User: The target is an integral membrane protein from Rhodobacterales, possibly just one domain of it.

Target sequence: MRLALTLCLMLTTPAVAQETFSGAEFDARVSGKTLYFERAGRAFGAEQYFPDKRVIWAFEDGQCQRGIWFENANSDICFIYDESPEPICWDFFKQPGGGVSARAKGADPLNDLFAVHEDEAPLACEAPDLGV

The starting design, an 86-residue helical minibinder: SASEIVALAAAIVLNYANNKNPKPSKKDDPLRRAWKKLSPKKKEEVKKLGVKMFKAYDKAGDDEEGQKKLKKKLEKLYAKIEKVAQ

In silico complex, binder last:
């Protein structure tokens, strides 16, 4: 008697689709911060976000490039970097505890980026005068 | 020049319109050649204008006729890319 009702409720709960950030939610979440991303448990890069939707991306080797982001009509978060003029669009997922992950549109989920650390520090990008 | 900025911005939007999930390409093409020649300041101007044009393209939404008309306008602007790529 007691176990049948509990088991039925537990067995009937459907899987919930993972919620994505809108552009406004993304802006509020990341503006003024630097997020540090991993892919498959390995450091991948870091991105500094500015209030005016400018970004600085740092590769793992410390080289940086400038970019800008925007939201498209499908609520994708799209980036254009100095390296290439093509927009790269992402789903940004809301993770538990205010966490952030990202999947490039059409990409394998195994290649998801996870924000594993964040601060409000500028990226330490190398400049020509620093000799590295 | 202003016409160079407009042509490059139009090329960005057309690339997105033709492939909503573009992947990085190592192809040597007129767009990439023109892009590589830009100063960081000019790249910023192109990115900002490209976002404005992209938002206009997105506003056409599911209006297939409206998107066709906008695409034709962008193709006219893109036709100037060969001069920029020199």

What does the site look like?

Expert: Target strands carry hydrophobic I68, F70 and I80, with basic R54 and R66 nearby. Beside them, an acidic loop runs from D82 to P87. Structures and outcomes here all come from computation, with nothing measured. Each mutant is compared with the template, the best design so far.

User: What do Y16F, P22L and F54G do together? Binder Y16 hydrogen-bonds to target N72 and touches C89, P22 rests on target E86, and F54 lies against target F70 and N72.

Expert: The mutant scores below the template and cannot be placed reliably. Losing the F54 ring probably uncovers hydrophobic surface, but any of the three could be responsible.

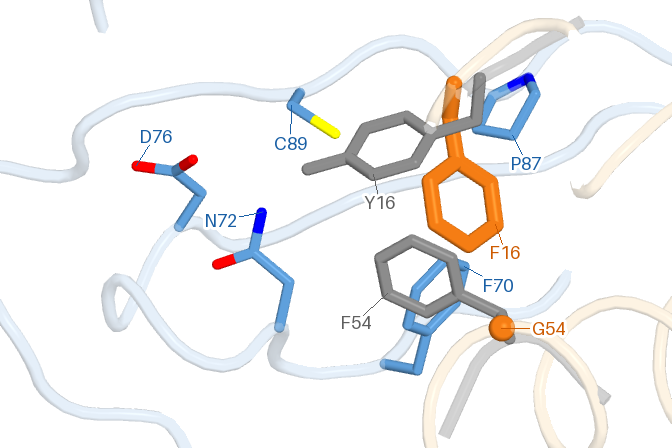
Y16F and F54G laid onto the earlier pose near target F70, N72 and C89, with old side chains gray, new ones orange and target residues blue. Throughout, dashed lines are the polar contacts of just the one model drawn; the description keeps to bonds found in a majority of the models.

User: And K47H? This helix 3 lysine lies across target I68 and I80 and forms a salt bridge with D82.

Expert: It is expected to hurt, and no dependable pose emerges. Histidine is shorter and mostly neutral, so it likely cannot both cover the isoleucines and pair with the aspartate.

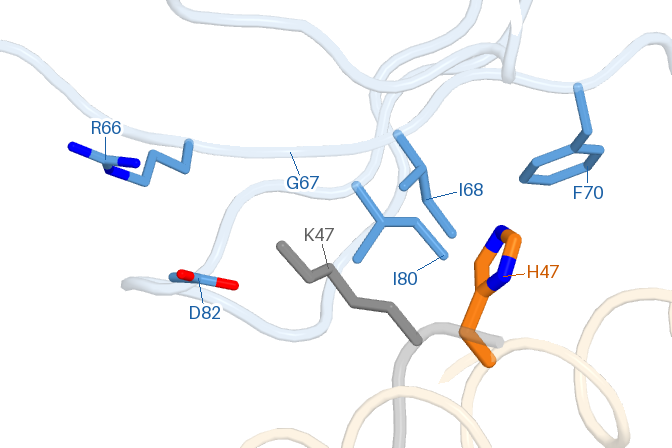
K47H with target I68, I80 and D82.

User: How about K47R with N21L? Binder N21, in a loop, touches target K105.

Expert: The pair scores below the template, with its placement uncertain. Arginine keeps the charge, but its broad, flat tip may fit poorly. N21L could also be the cause.

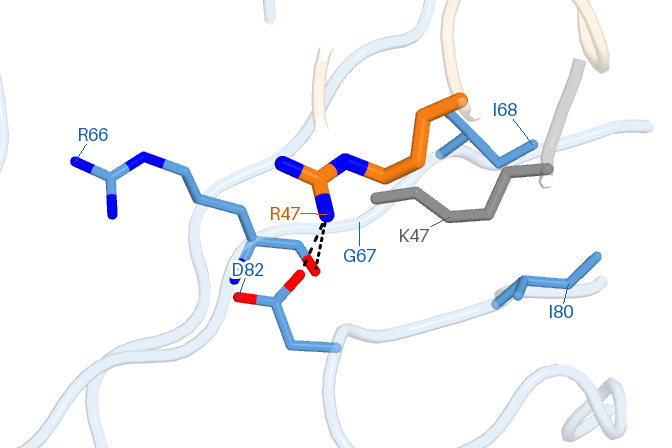
K47R with target I68, I80 and D82.

User: What about I12L and W35Y? I12, in helix 1, contacts target P85 and P87. W35, in helix 2, lies against target D82, S84 and P85 and hydrogen-bonds to the D82 backbone.

Expert: Together they are expected to hurt, leaving no trustworthy pose. Both reshape the surface that meets target P85, and their effects cannot be separated.

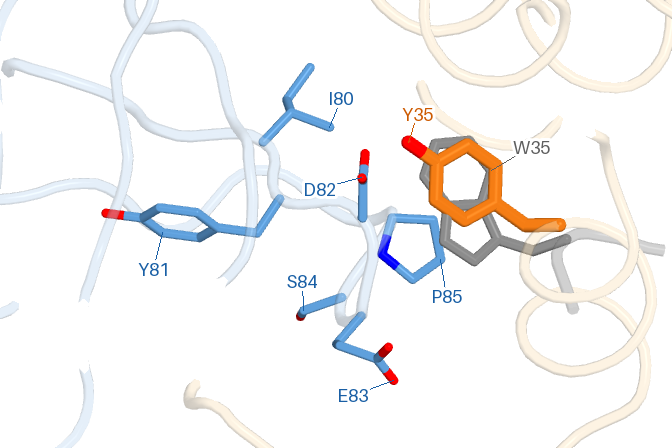
W35Y beside target D82, S84 and P85.

User: And W35F alone, at that same loop contact?

Expert: It scores below the template, without a settled pose. Phenylalanine and tyrosine are both smaller than tryptophan and lack its ring NH, so the loop probably favors a broad ring with a donor in just that place.

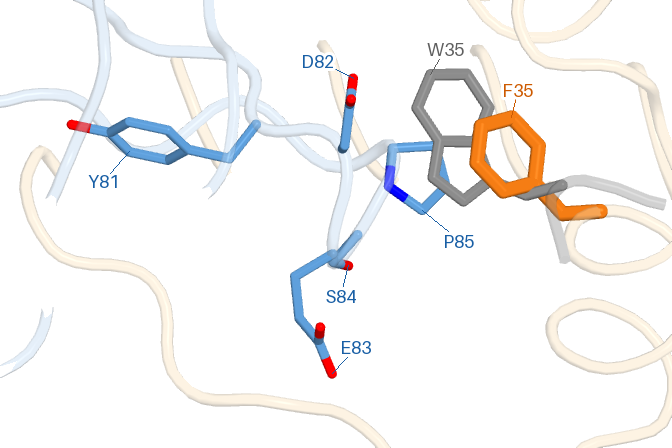
W35F laid onto the earlier pose by target D82, S84 and P85.

User: What happens with D58R? Binder D58, in helix 3, touches target N72 and A73 and hydrogen-bonds to the A73 backbone.

Expert: This is expected to hurt, and the docking becomes uncertain. A short carboxylate can accept a hydrogen bond from a backbone NH, which arginine probably cannot replace.

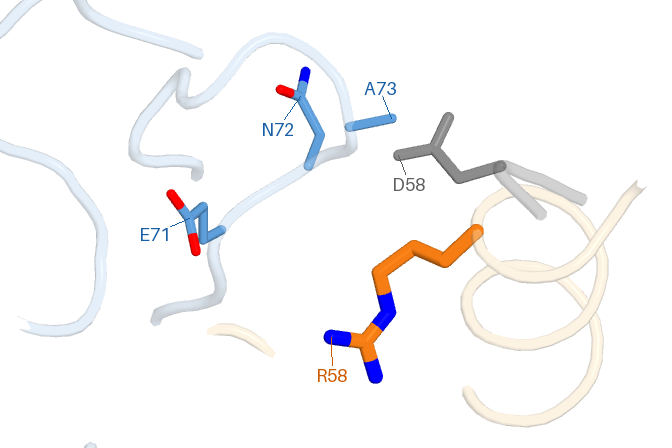
D58R laid onto the earlier pose near target N72 and A73.

User: Suppose D58P comes with N15Q and V51I? Binder N15 hydrogen-bonds to target E86, and V51 sits against target F70.

Expert: That mutant falls below the template and has no reliable pose. Proline may disturb helix 3, or isoleucine may crowd F70, but no substitution is isolated.

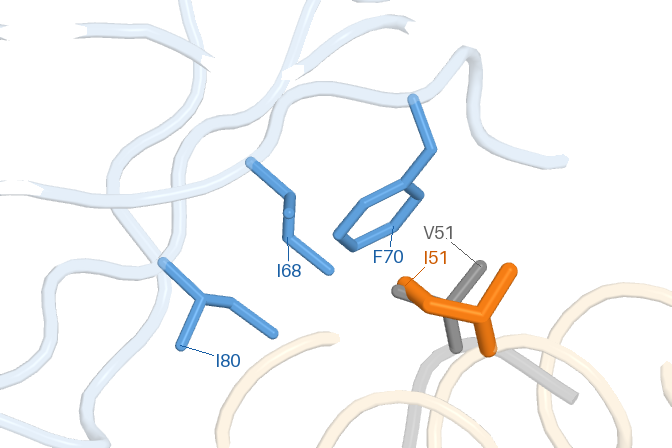
V51I with target I68, F70 and I80.

User: What about K55E? This helix 3 lysine has no consistent contact with the target.

Expert: It scores above the template and is carried forward. The glutamate has no consistent contact either, so contacts do not explain the gain. It may improve the charge balance of a lysine-rich helix.

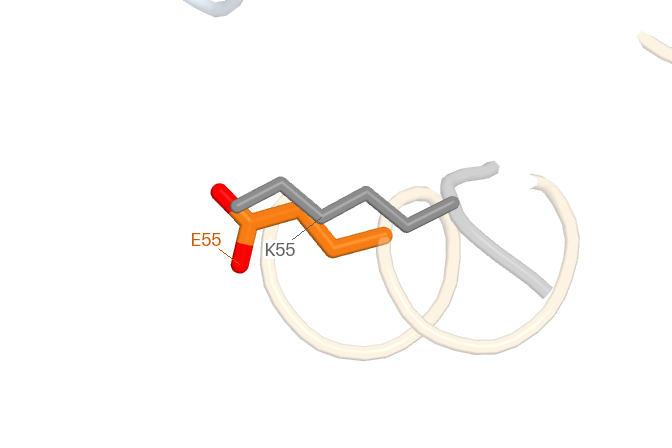
K55E, with no target residue close enough to draw.

User: And E44D, also in helix 3, where the glutamate only grazes target R54?

Expert: It scores about level, so the template stays. D44 forms a salt bridge with target R66, and the binder's P40 backbone hydrogen-bonds to that arginine. However, D44 also nears target D82, and repulsion may cancel the benefit.

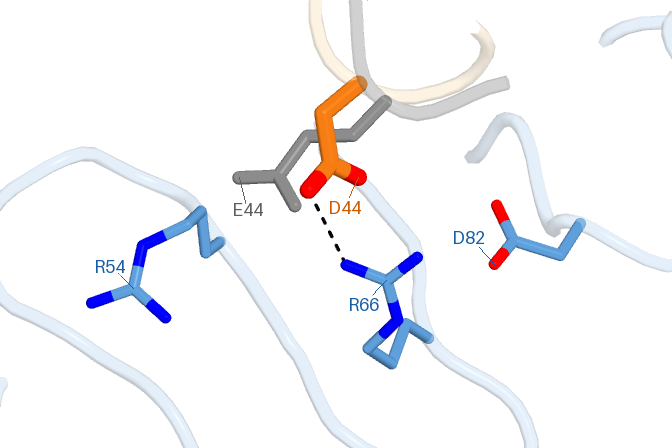
E44D among target R54, R66 and D82.

User: What do I12L, K43A and K47E do? I12 meets the target prolines, and K43, in helix 3, touches target D82 and hydrogen-bonds to its backbone. K47 has its earlier contacts plus a hydrogen bond to the target's R66 backbone.

Expert: They are expected to hurt badly, and no credible pose remains. Removing two lysines and putting an acid beside D82 plausibly turns attraction into repulsion, though I12L may contribute.

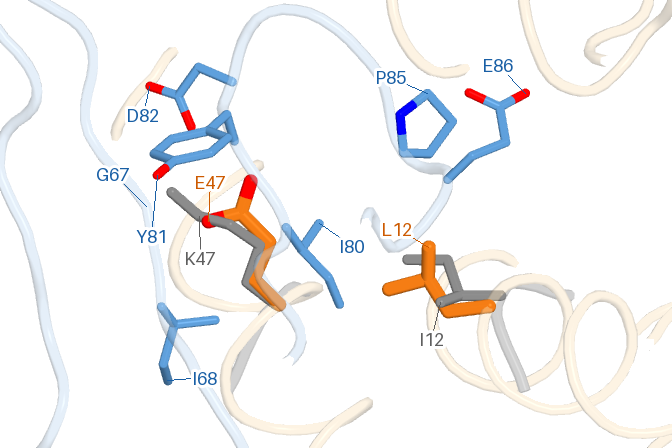
K47E and I12L laid onto the earlier pose near target I80, D82 and P85.

User: How about N15P with G50A? In this template, N15 of helix 1 only brushes target E86, and G50 of helix 3 makes no lasting contact.

Expert: The pair is expected to help and becomes the template. P15 makes no regular contact, while A50 lightly touches target I80. Binder Y16 trades its hydrogen bond with target N72 for one with the P87 backbone, and binder S25 gains one with E86. Alanine may steady its helix and proline may reposition nearby residues, but neither earns the credit alone.

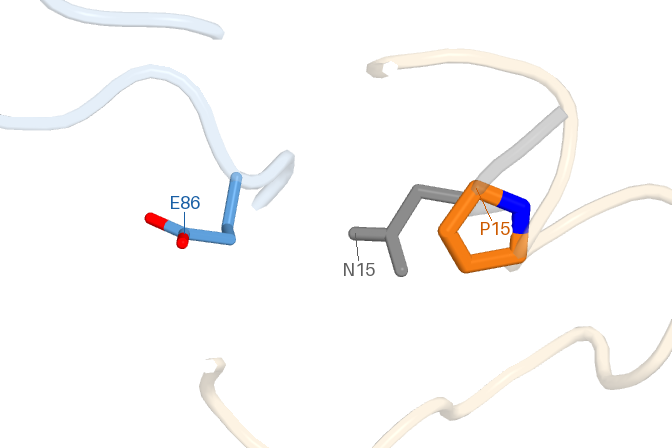
N15P near target E86.

User: And K47Y, replacing the lysine that spans target I68, I80 and D82?

Expert: It scores far below the template, with no dependable placement. Tyrosine offers hydrophobic surface but is bulky and uncharged. Taken with the histidine and arginine mutants, this suggests a need for both a slim chain and a positive tip.

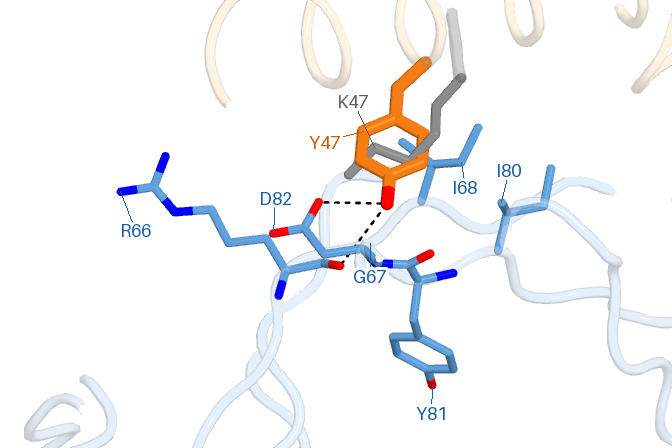
K47Y with target I68, I80 and D82.

User: What about D28Q and P30D in helix 2, with Y57F in helix 3? None of the old residues keeps contact with the target.

Expert: This mutant scores above the template and replaces it. The new residues make no lasting contact either. The recent hydrogen bonds from binder Y16 and S25 disappear, so they seem dispensable. Binder D29 also no longer sits near the like-charged target E86. That relief, or a better-supported fold, may explain the gain.

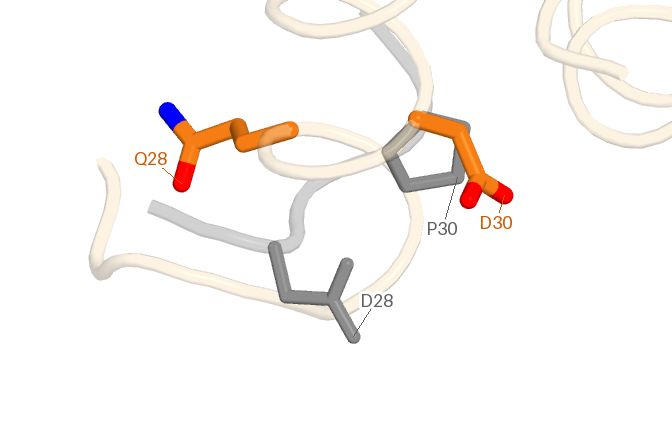
D28Q and P30D, with the old binder laid onto the new pose and no target residue close enough to draw.

User: What happens with V6Y, K47M and K73E? K47 still meets target I68, I80 and D82, while V6 in helix 1 and K73 in helix 4 have no regular target contact.

Expert: The combination is expected to hurt greatly, and its pose is unresolved. Methionine is slim but cannot form the salt bridge, which fits the other position 47 mutants. The other substitutions might also disturb the fold.

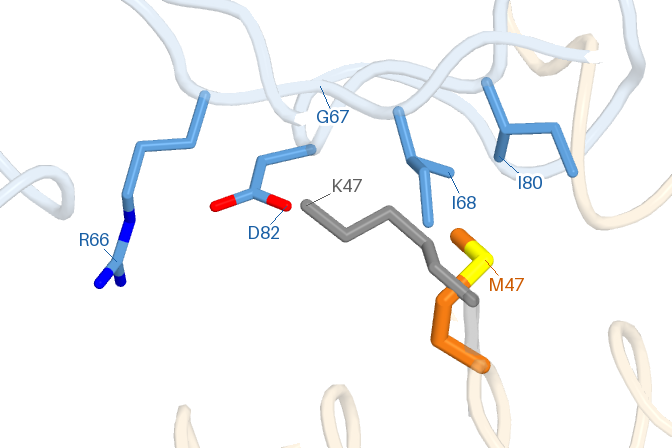
K47M laid onto the earlier pose by target I68, I80 and D82.

User: And D29A with E44D? Binder D29 now has no persistent contact, and E44 skims target R54.

Expert: Little change is expected, and the template is kept. A29 stays free of the target. D44 and the P40 backbone again engage target R66, with D44 still close to D82, probably the same trade-off.

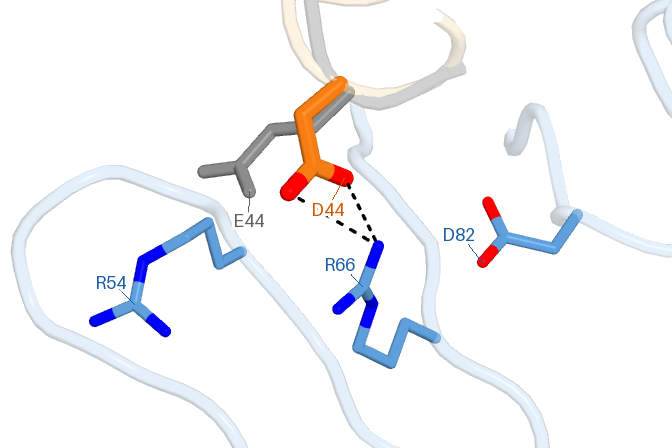
E44D with target R54, R66 and D82.

User: What if E44D comes with V6K instead? V6 makes no regular target contact, and E44 just reaches R54.

Expert: That scores far below the template and yields no reliable pose. Since E44D is tolerated in other mutants, suspicion falls on V6K. Valine may support the binder's fold in a way that neither lysine nor tyrosine can.

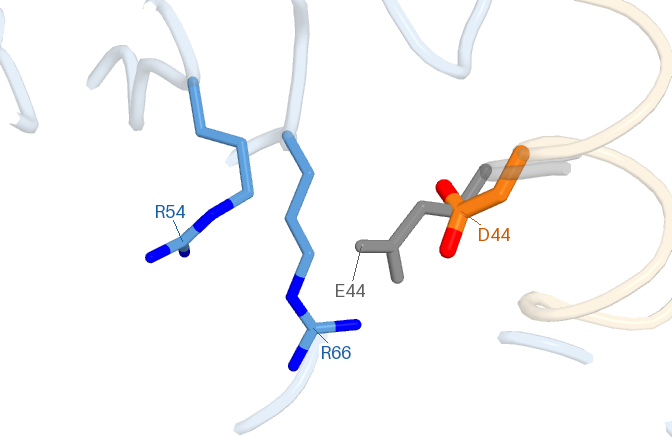
E44D near target R54 and R66.

User: How does E44D fare alone on this template, giving up that light touch on target R54?

Expert: It scores about the same and is not adopted. D44 again pairs with target R66 while approaching D82, so a new salt bridge need not bring a predicted gain. This also points more firmly to V6K in the previous mutant.

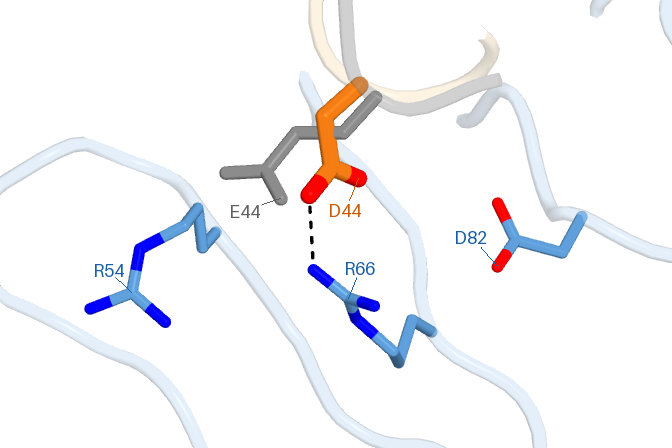
E44D beside target R54, R66 and D82.

User: What about L31V and K43H? L31, in helix 2, rests on target P85, and K43 touches target D82 and hydrogen-bonds to its backbone.

Expert: A large drop below the template results, so they are expected to hurt. The binder shifts position, and neither new residue holds a contact. Both are shorter and may fail to reach the loop, though their shares are unknown.

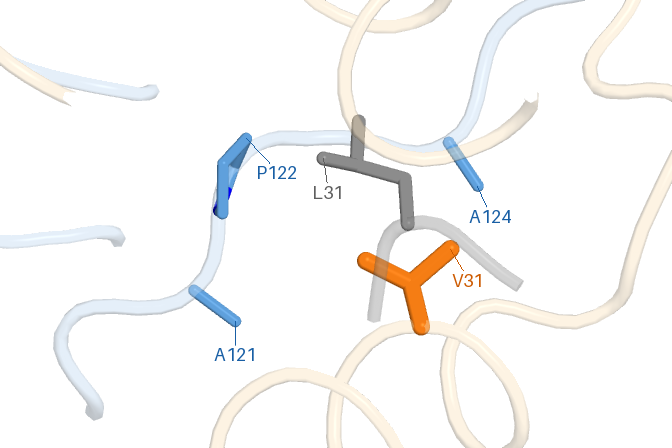
L31V, with the old binder laid onto the new pose, near target A121, P122 and A124.

User: Which design is best overall?

Expert: The one carrying N15P, D28Q, P30D, G50A, K55E and Y57F. It scores far above the start, with a confidently predicted interface. In this model, binder E55 forms a salt bridge with target K53, a contact not seen when that substitution first appears.

Its sequence: SASEIVALAAAIVLPYANNKNPKPSKKQDDLRRAWKKLSPKKKEEVKKLAVKMFEAFDKAGDDEEGQKKLKKKLEKLYAKIEKVAQ

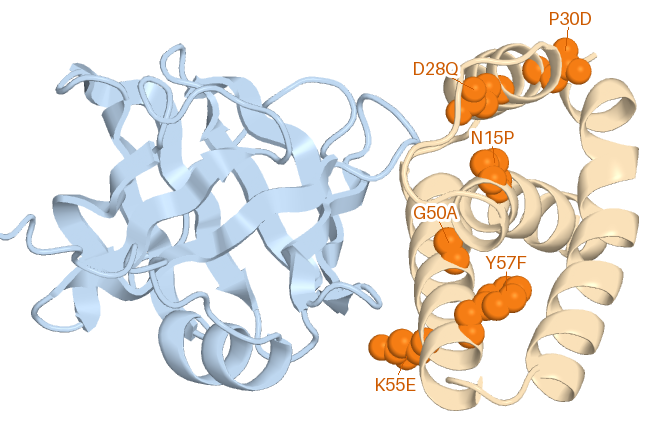
The final complex, with the target pale blue, the binder pale orange and side chains that differ from the start as orange spheres.

User: So what does this target want from a binder?

Expert: The predictions favor lysine at binder position 47, crossing target I68 and I80 to pair with D82, and tryptophan at 35, lying along the loop and hydrogen-bonding to its backbone. Single substitutions support both choices, and also argue against arginine in place of binder D58.

The rest of the interface is less directly tested. Binder K43 holds target D82, and R32 pairs with target E86. Binder I12, Y16 and L31 give target P85 and P87 hydrophobic partners, V51 and F54 cover target F70, and P40 touches target D129.

The predictions argue against rings or lost charge at 47, smaller rings at 35, shortening 31 and 43 together, and probably lysine at 6. Acids close to target D82 or E86 appear to carry a cost. The favored route is to keep the central contacts and adjust the residues around them, since every predicted gain comes from positions that had little or no target contact.